# A nanobody against a SnoaL-like domain

The starting design was a 126-residue nanobody with its CDR3 loop set against a SnoaL-like domain-containing protein.

Target: MSDSQRLWTNYAACWSADPDERLAALGAVAVEDVAYRDPGTEVGGLTELAAYMAGFAGAFPGHRFRIDEVVEHHDRSLARWTQLGEQDEPALAGVSTALHRDGRLADITGFFLPA

Starting binder: QVQLQESGGGLVQAGGSLRLSCAASGRTFSTYFMGWYRQAPGKEREFVATILTERLIKYADSVKGRFTISRDNAKNTVYLQMNSLKPEDTAVYYCAARSYAPSGGPLTDPSSYQYWGQGTQVTVSS

Folding the sequences together gives this model.
Amino acid sequence: MSDSQRLWTNYAACWSADPDERLAALGAVAVEDVAYRDPGTEVGGLTELAAYMAGFAGAFPGHRFRIDEVVEHHDRSLARWTQLGEQDEPALAGVSTALHRDGRLADITGFFLPA
Amino acid sequence: QVQLQESGGGLVQAGGSLRLSCAASGRTFSTYFMGWYRQAPGKEREFVATILTERLIKYADSVKGRFTISRDNAKNTVYLQMNSLKPEDTAVYYCAARSYAPSGGPLTDPSSYQYWGQGTQVTVSS
């Protein structure tokens, strides 16, 4: 298993993490000045990203992200993921890319795939 | 400019069926929730149904089992099949769209939808 697989798996868990622990968990996998983009937002820094993640439980109660596959080269990686519903049913799939810095995610871009 | 245009409304007897369509233009909506709200005279706008994918659908309790939402991404269109219609279903039905985002707010909150149609009247007579 690659360090990138572990990094993405822990990053994905932040989206459904306990609110009191999310920021610390995110800081273990992403740099302080992390950039994050998806079709719905652009945010920067751990605090803004953690705040964005905090809304996920409200938008999709009981949902979580599962990392299905990670590939990497040079200073970057790509993760394939599935959003799972409350009964672990696949609800949406996507792909995210990241640049890495100091062993952590530094610039993350997410894409959502239509069904 | 983005436009949502509803069609398929009309007058129908209780127990009957109607199919609403909402054609979207001005952008591709395949990664957007598209859905329906309705507003009866003297009432607030009420959530009816929304869909992103066949696995991400939500219905209001009052229509579950009677209404079916579906979409055709190639036509940029969402549909509402309304069966077993009741006089209480009489309202103006609005099409709405919001971008998918992990933290886009509750799917049933009309303030979370960015695009709205002009509405189509559905009247169910007893």

Binder Tyr100 and Pro102 met a largely aromatic cluster of target side chains, while binder Phe33, Leu52 and Leu56 together covered target Phe60, Ala91 and Leu92. Numbering is sequential along each chain, without an antibody scheme.

All structures and outcomes here are computed predictions, untested by experiment. Each round made replacements in the best binder so far, the reference, and they were carried forward only if the variant beat it.

## CDR3 and the aromatic cluster

Round 1 combined Ala101Phe, Gly104Tyr and Gly105Pro. Ala101 had grazed target Gly40, Tyr52 and Phe60, Gly105 had brushed target Ala59, and Gly104 had no steady partner. The variant's predicted hold was weaker. Its placement was uncertain, but added bulk and stiffness may have distorted the loop.

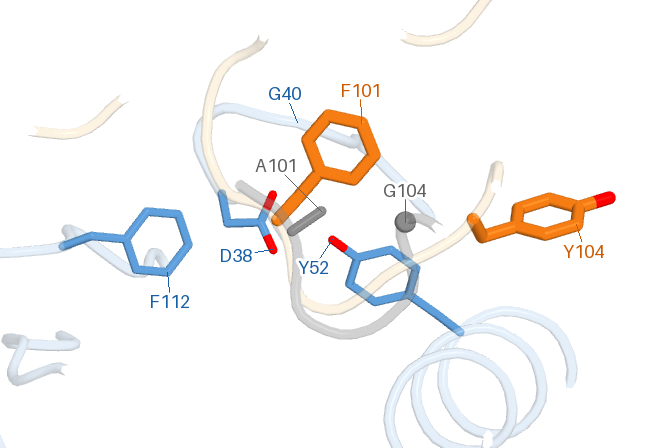
Ala101Phe and Gly104Tyr (old side chains gray, new orange) with target Asp38, Gly40, Tyr52 and Phe112 (blue). Here and below, any dashes link polar atoms that lie close in one sampled model; the text follows the consensus of the predictions, so the two can differ.

Round 2 tried Leu52Gly, Ser103Ile and Gly105Leu. Leu52 had rested on target Leu92, and Ser103 had hydrogen-bonded to the backbone of target Tyr52 and Phe56. The computed change in binding was a large decrease. No reliable structure emerged, though isoleucine's side chain cannot make those bonds and glycine offers little packing.

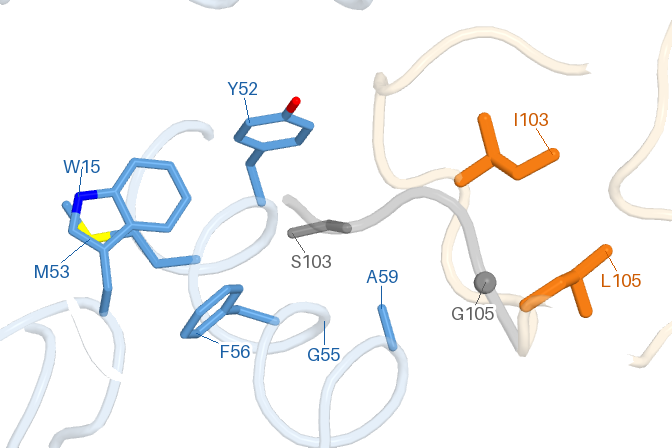
Ser103Ile and Gly105Leu, overlaid on the earlier pose, with target Tyr52, Phe56 and Ala59.

Round 3 paired Tyr100Asn with Pro102Ala. Tyr100 had touched target Phe60, Leu92 and Phe112 and hydrogen-bonded to Gln83; Pro102 had met target Trp15, Tyr52, Phe56, Phe65 and Phe112. Against the reference, the variant ranked far lower for predicted binding. It could not be placed confidently, perhaps because too much nonpolar surface was gone.

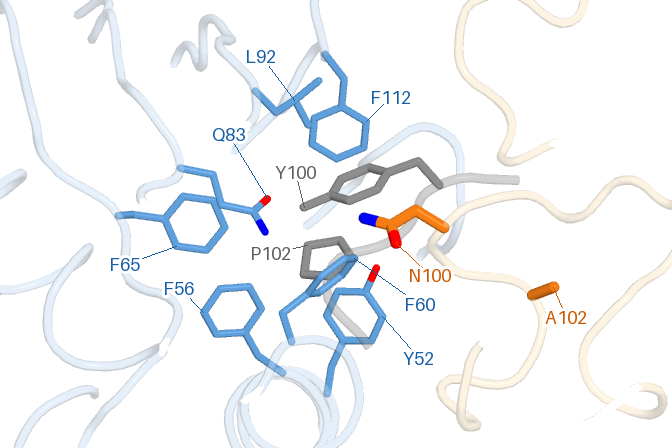
Tyr100Asn and Pro102Ala, overlaid on the earlier pose, with target Phe56, Phe60 and Gln83.

## The loops around target Phe60 and Ala91

Round 4 brought Phe33Tyr, Arg55Asn and Ala101Phe. Phe33 had leaned on target Phe60, while Arg55 had skimmed target Glu89, Pro90 and Ala91. With these introduced, modelled binding weakened sharply. The geometry was unresolved, leaving crowding at binder position 101 as one possibility.

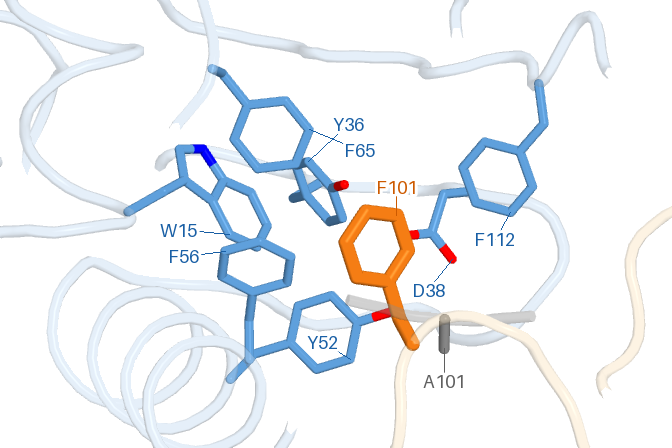
Ala101Phe with target Trp15, Tyr52, Phe56 and Phe65.

Round 5 made Leu52Val and Tyr100Val, shortening two side chains that touched target Leu92. The predicted hold was much weaker. No dependable pose was found; valine probably lacked the reach, and cannot replace tyrosine's hydrogen bond.

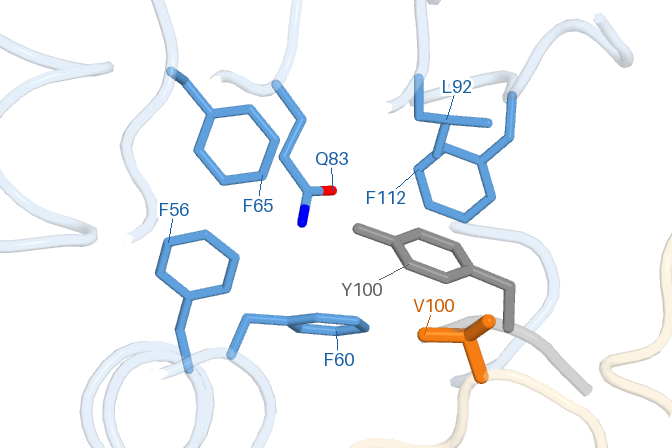
Tyr100Val, overlaid on the earlier pose, with target Phe60, Gln83 and Leu92.

Round 6 joined Phe33Val, at the contact with target Phe60, to Thr53Val, where threonine had grazed target Ala91 and Ala115. Computed binding decreased. The new contacts were uncertain, but valine may have covered target Phe60 less well.

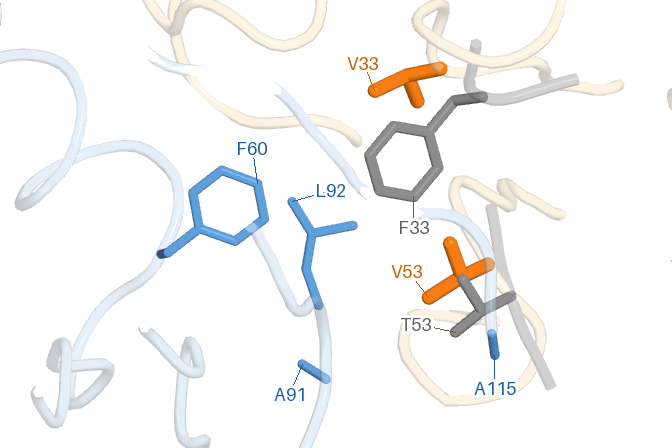
Phe33Val and Thr53Val with target Phe60, Ala91 and Ala115.

Round 7 tested Arg55Val and Pro102Phe, changing a light contact near target Ala91 and the proline in the aromatic cluster. The variant ranked below the reference for predicted binding. Its pose was unclear; phenylalanine may have been too large for the proline's place.

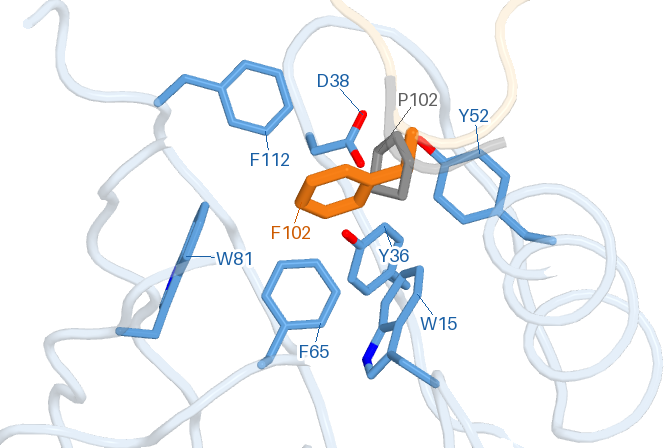
Pro102Phe with target Trp15, Tyr52, Phe65 and Phe112.

Round 8 introduced Gly104Ile and Leu107Val. Gly104 had no regular partner, and Leu107 only brushed target Phe60. With both in place, modelled binding weakened greatly. No trustworthy structure resulted, and such sparse contacts do not explain the loss.

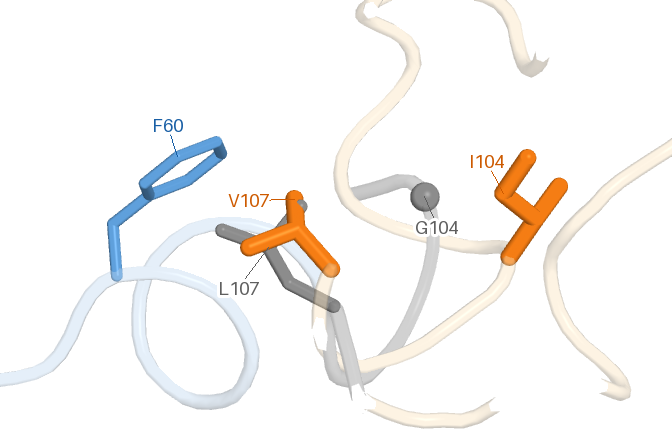
Gly104Ile and Leu107Val with target Phe60.

## CDR2, CDR3 and the surface around target Phe112

Round 9 combined Arg55Asn, beside target Ala91, with Pro102Asn, where proline had sat among the target's aromatic rings. The predicted hold was stronger, and this became the reference. Asn55 settled against target Ala91, while Asn102 only grazed target Tyr52.

The nanobody shifted: binder Thr31 gained target Pro39 and Phe112, and binder Tyr100 gained target Phe56. Binder Ser103 lost its contacts with target Tyr52 and Gly55. The new seating apparently outweighed those losses, though neither replacement can be credited alone.

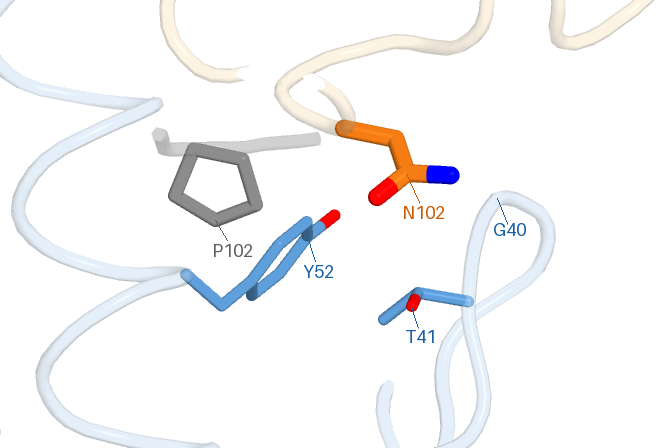
Pro102Asn, with the old binder overlaid on the new pose, and target Gly40, Thr41 and Tyr52.

Round 10 tried Tyr100Gly and Ala101Phe. Tyr100 had kept its bond to target Gln83, and Ala101 now lay against target Tyr52 and Phe56. Computed binding fell steeply. In another shifted pose, Phe101 took over tyrosine's packing partners but not its hydrogen bond, and Gly100 made only glancing contacts. A neighbouring ring seemed a poor substitute.

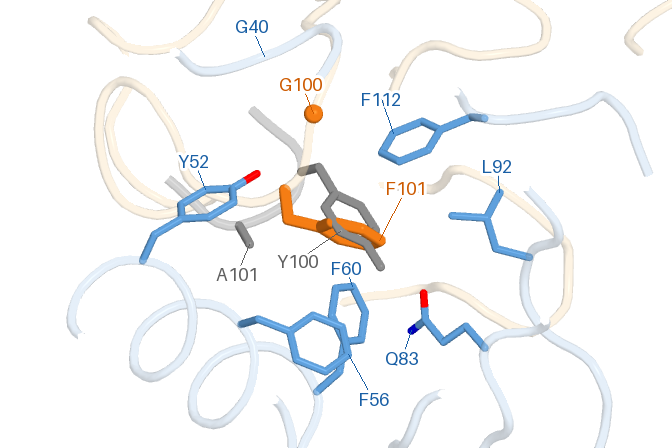
Tyr100Gly and Ala101Phe with target Phe56, Phe60, Gln83 and Phe112.

Round 11 made Phe33Leu, Leu52Phe and Tyr100Trp. Phe33 had touched target Phe60, Leu52 no longer had a steady partner, and Tyr100 had occupied the cluster. The variant ranked higher for predicted binding and became the reference.

Trp100 kept tyrosine's contacts, including the bond to target Gln83, and added target Trp15, Tyr52 and Phe65. Phe52 reached target Leu92 and Phe112, and Leu33 still met target Phe60. The larger rings probably filled this hydrophobic surface more completely, although the three replacements were not tested separately.

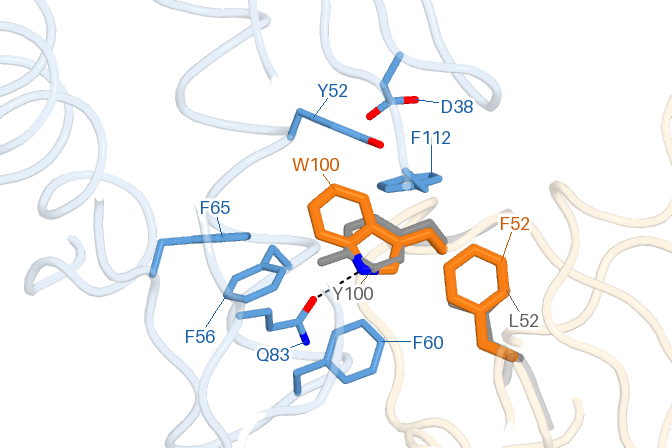
Tyr100Trp and Leu52Phe with target Tyr52, Phe65, Gln83 and Phe112.

## The rim at target Pro90 and Pro39

Round 12 paired Asn55Met with Gly105Ile. Asn55 had rested on target Ala91, and Gly105 had skimmed target Gly58 and Ala59. With these introduced, modelled binding weakened. Met55 added target Pro90 and Ile105 still grazed target Ala59, so the contacts offer no clear explanation.

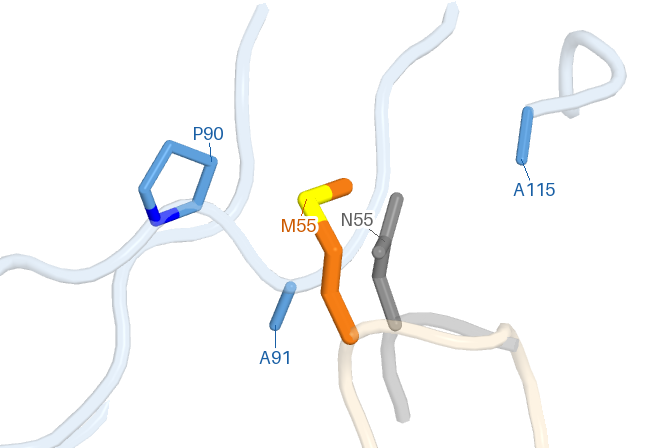
Asn55Met with target Pro90, Ala91 and Ala115.

Round 13 tested Thr31Arg and Leu33Ile, at contacts with target Pro39 and Phe60 respectively. The predicted hold was about the same, so the reference stayed. Both contacts survived, and Arg31 added a hydrogen bond to the backbone of target Pro39, perhaps worth little in competition with water.

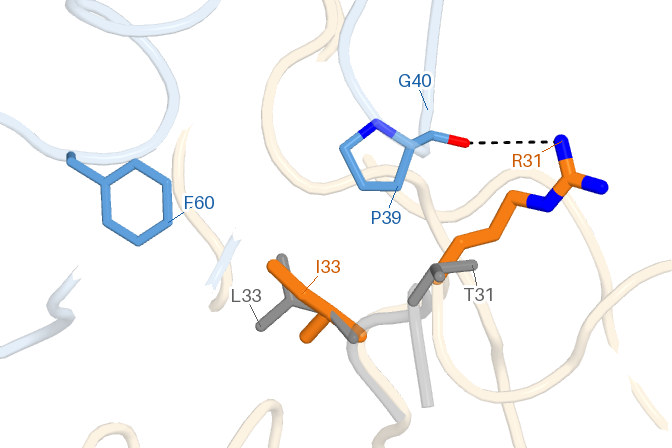
Thr31Arg and Leu33Ile with target Pro39, Gly40 and Phe60.

## The hydrophobic centre and its edge at target Ala59

Round 14 brought Phe52Asn and Gly105Ser. Phe52 had covered target Leu92 and Phe112, while Gly105 lay near target Ala59. Computed binding showed a large decrease. The pose was uncertain, but a small polar amide probably suited those greasy partners poorly.

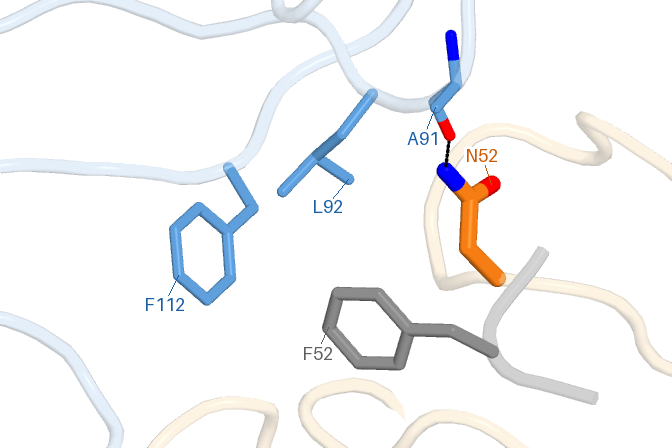
Phe52Asn with target Ala91, Leu92 and Phe112.

Round 15 combined Trp100Tyr, Gly104Tyr and Gly105Leu. Trp100 had spanned the cluster, whereas the glycines made little or no contact. The variant ranked below the reference for predicted binding. Tyr100 kept the bond to target Gln83 but lost target Trp15, Tyr52 and Phe65, a likely cost, while Tyr104 and Leu105 only brushed the surface.

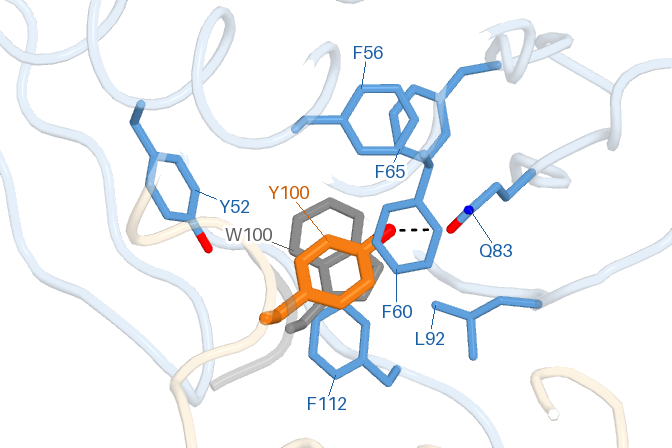
Trp100Tyr with target Tyr52, Phe65 and Gln83.

Round 16 tried Phe52Leu and Ala101Phe. Phe52 had met target Leu92 and Phe112, and Ala101 had met target Tyr52 and Phe56. With both replaced, modelled binding weakened sharply. No reliable placement emerged; leucine may have covered less surface, and Phe101 may have competed with binder Trp100 for space.

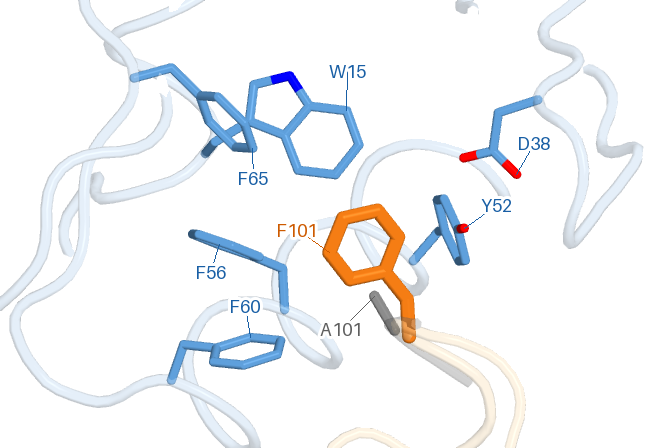
Ala101Phe with target Trp15, Tyr52, Phe56 and Phe65.

Round 17 made Ser99Gly and Leu107Trp. Ser99 had grazed target Gly40, and Leu107 by now lay against target Ala59 and Phe60. The predicted hold was stronger, giving a new reference. Trp107 stayed on target Phe60 and formed a backbone-to-backbone hydrogen bond with target Ala59. Gly99 had no steady partner, but its flexibility may have helped the loop settle.

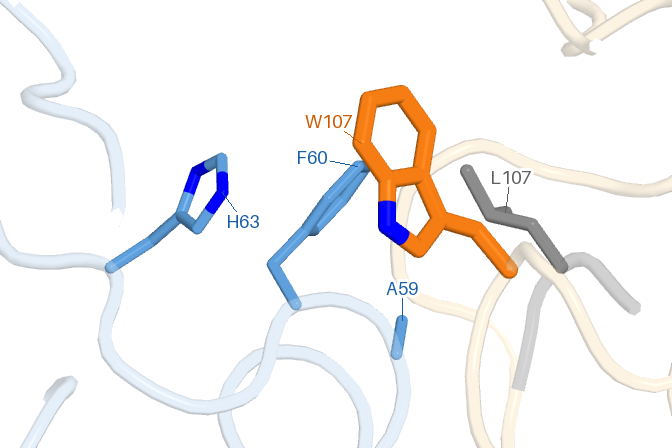
Leu107Trp with target Ala59, Phe60 and His63.

Round 18 introduced Phe52Trp and Asn55Ile, where the old residues together covered target Leu92, Phe112 and Ala91. Computed binding dropped steeply. The structure was uncertain; the bigger ring or the branched isoleucine may have crowded CDR2.

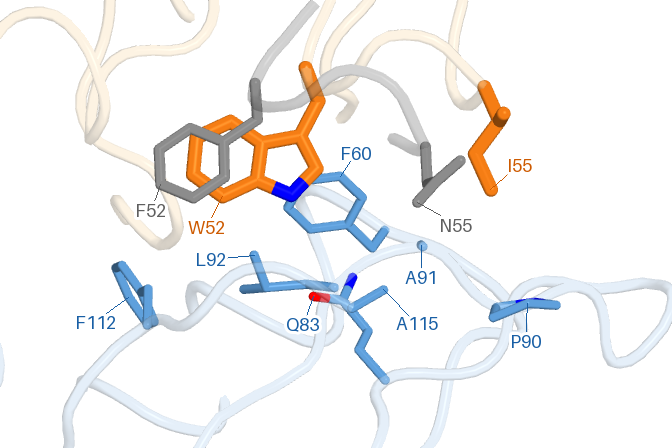
Phe52Trp and Asn55Ile with target Ala91, Leu92 and Phe112.

## The whole interface

The best design came from round 17 and ranked far above the start for predicted binding, with a confidently modelled interface. It carried Phe33Leu, Leu52Phe, Arg55Asn, Ser99Gly, Tyr100Trp, Pro102Asn and Leu107Trp.

Final binder: QVQLQESGGGLVQAGGSLRLSCAASGRTFSTYLMGWYRQAPGKEREFVATIFTENLIKYADSVKGRFTISRDNAKNTVYLQMNSLKPEDTAVYYCAARGWANSGGPWTDPSSYQYWGQGTQVTVSS

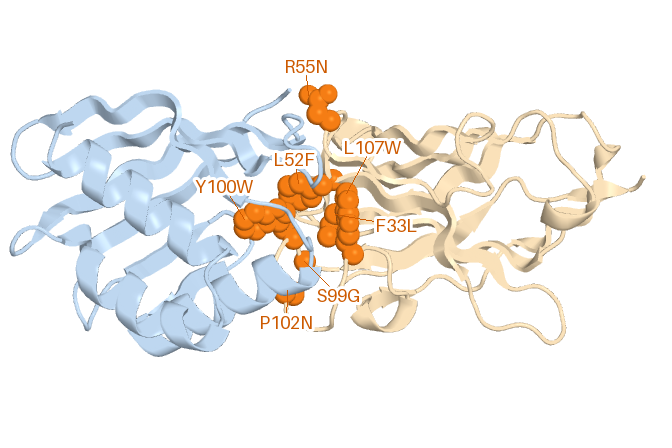
The final complex, with the target pale blue, the binder pale orange and side chains that differ from the start as orange spheres.

Because replacements always came in groups, preferences at single positions remain inferences. The predictions favor tryptophan at binder position 100, spanning the aromatic cluster and hydrogen-bonding to target Gln83, with a small alanine at 101. They favor phenylalanine at binder position 52 against target Leu92 and Phe112, and the pair of asparagines at binder positions 55 and 102. Around target Phe60, they favor nonpolar cover from the binder: leucine or isoleucine at 33, the unchanged Leu56, and Trp107 accompanied by Gly99.

The binder changes to avoid, on these predictions, are shrinking position 100, putting phenylalanine at 101, and exchanging Phe52 for something smaller, polar or bulkier. Gly104 and Gly105 also seem best kept: they made little or no contact, yet every variant that replaced either was predicted to bind less well.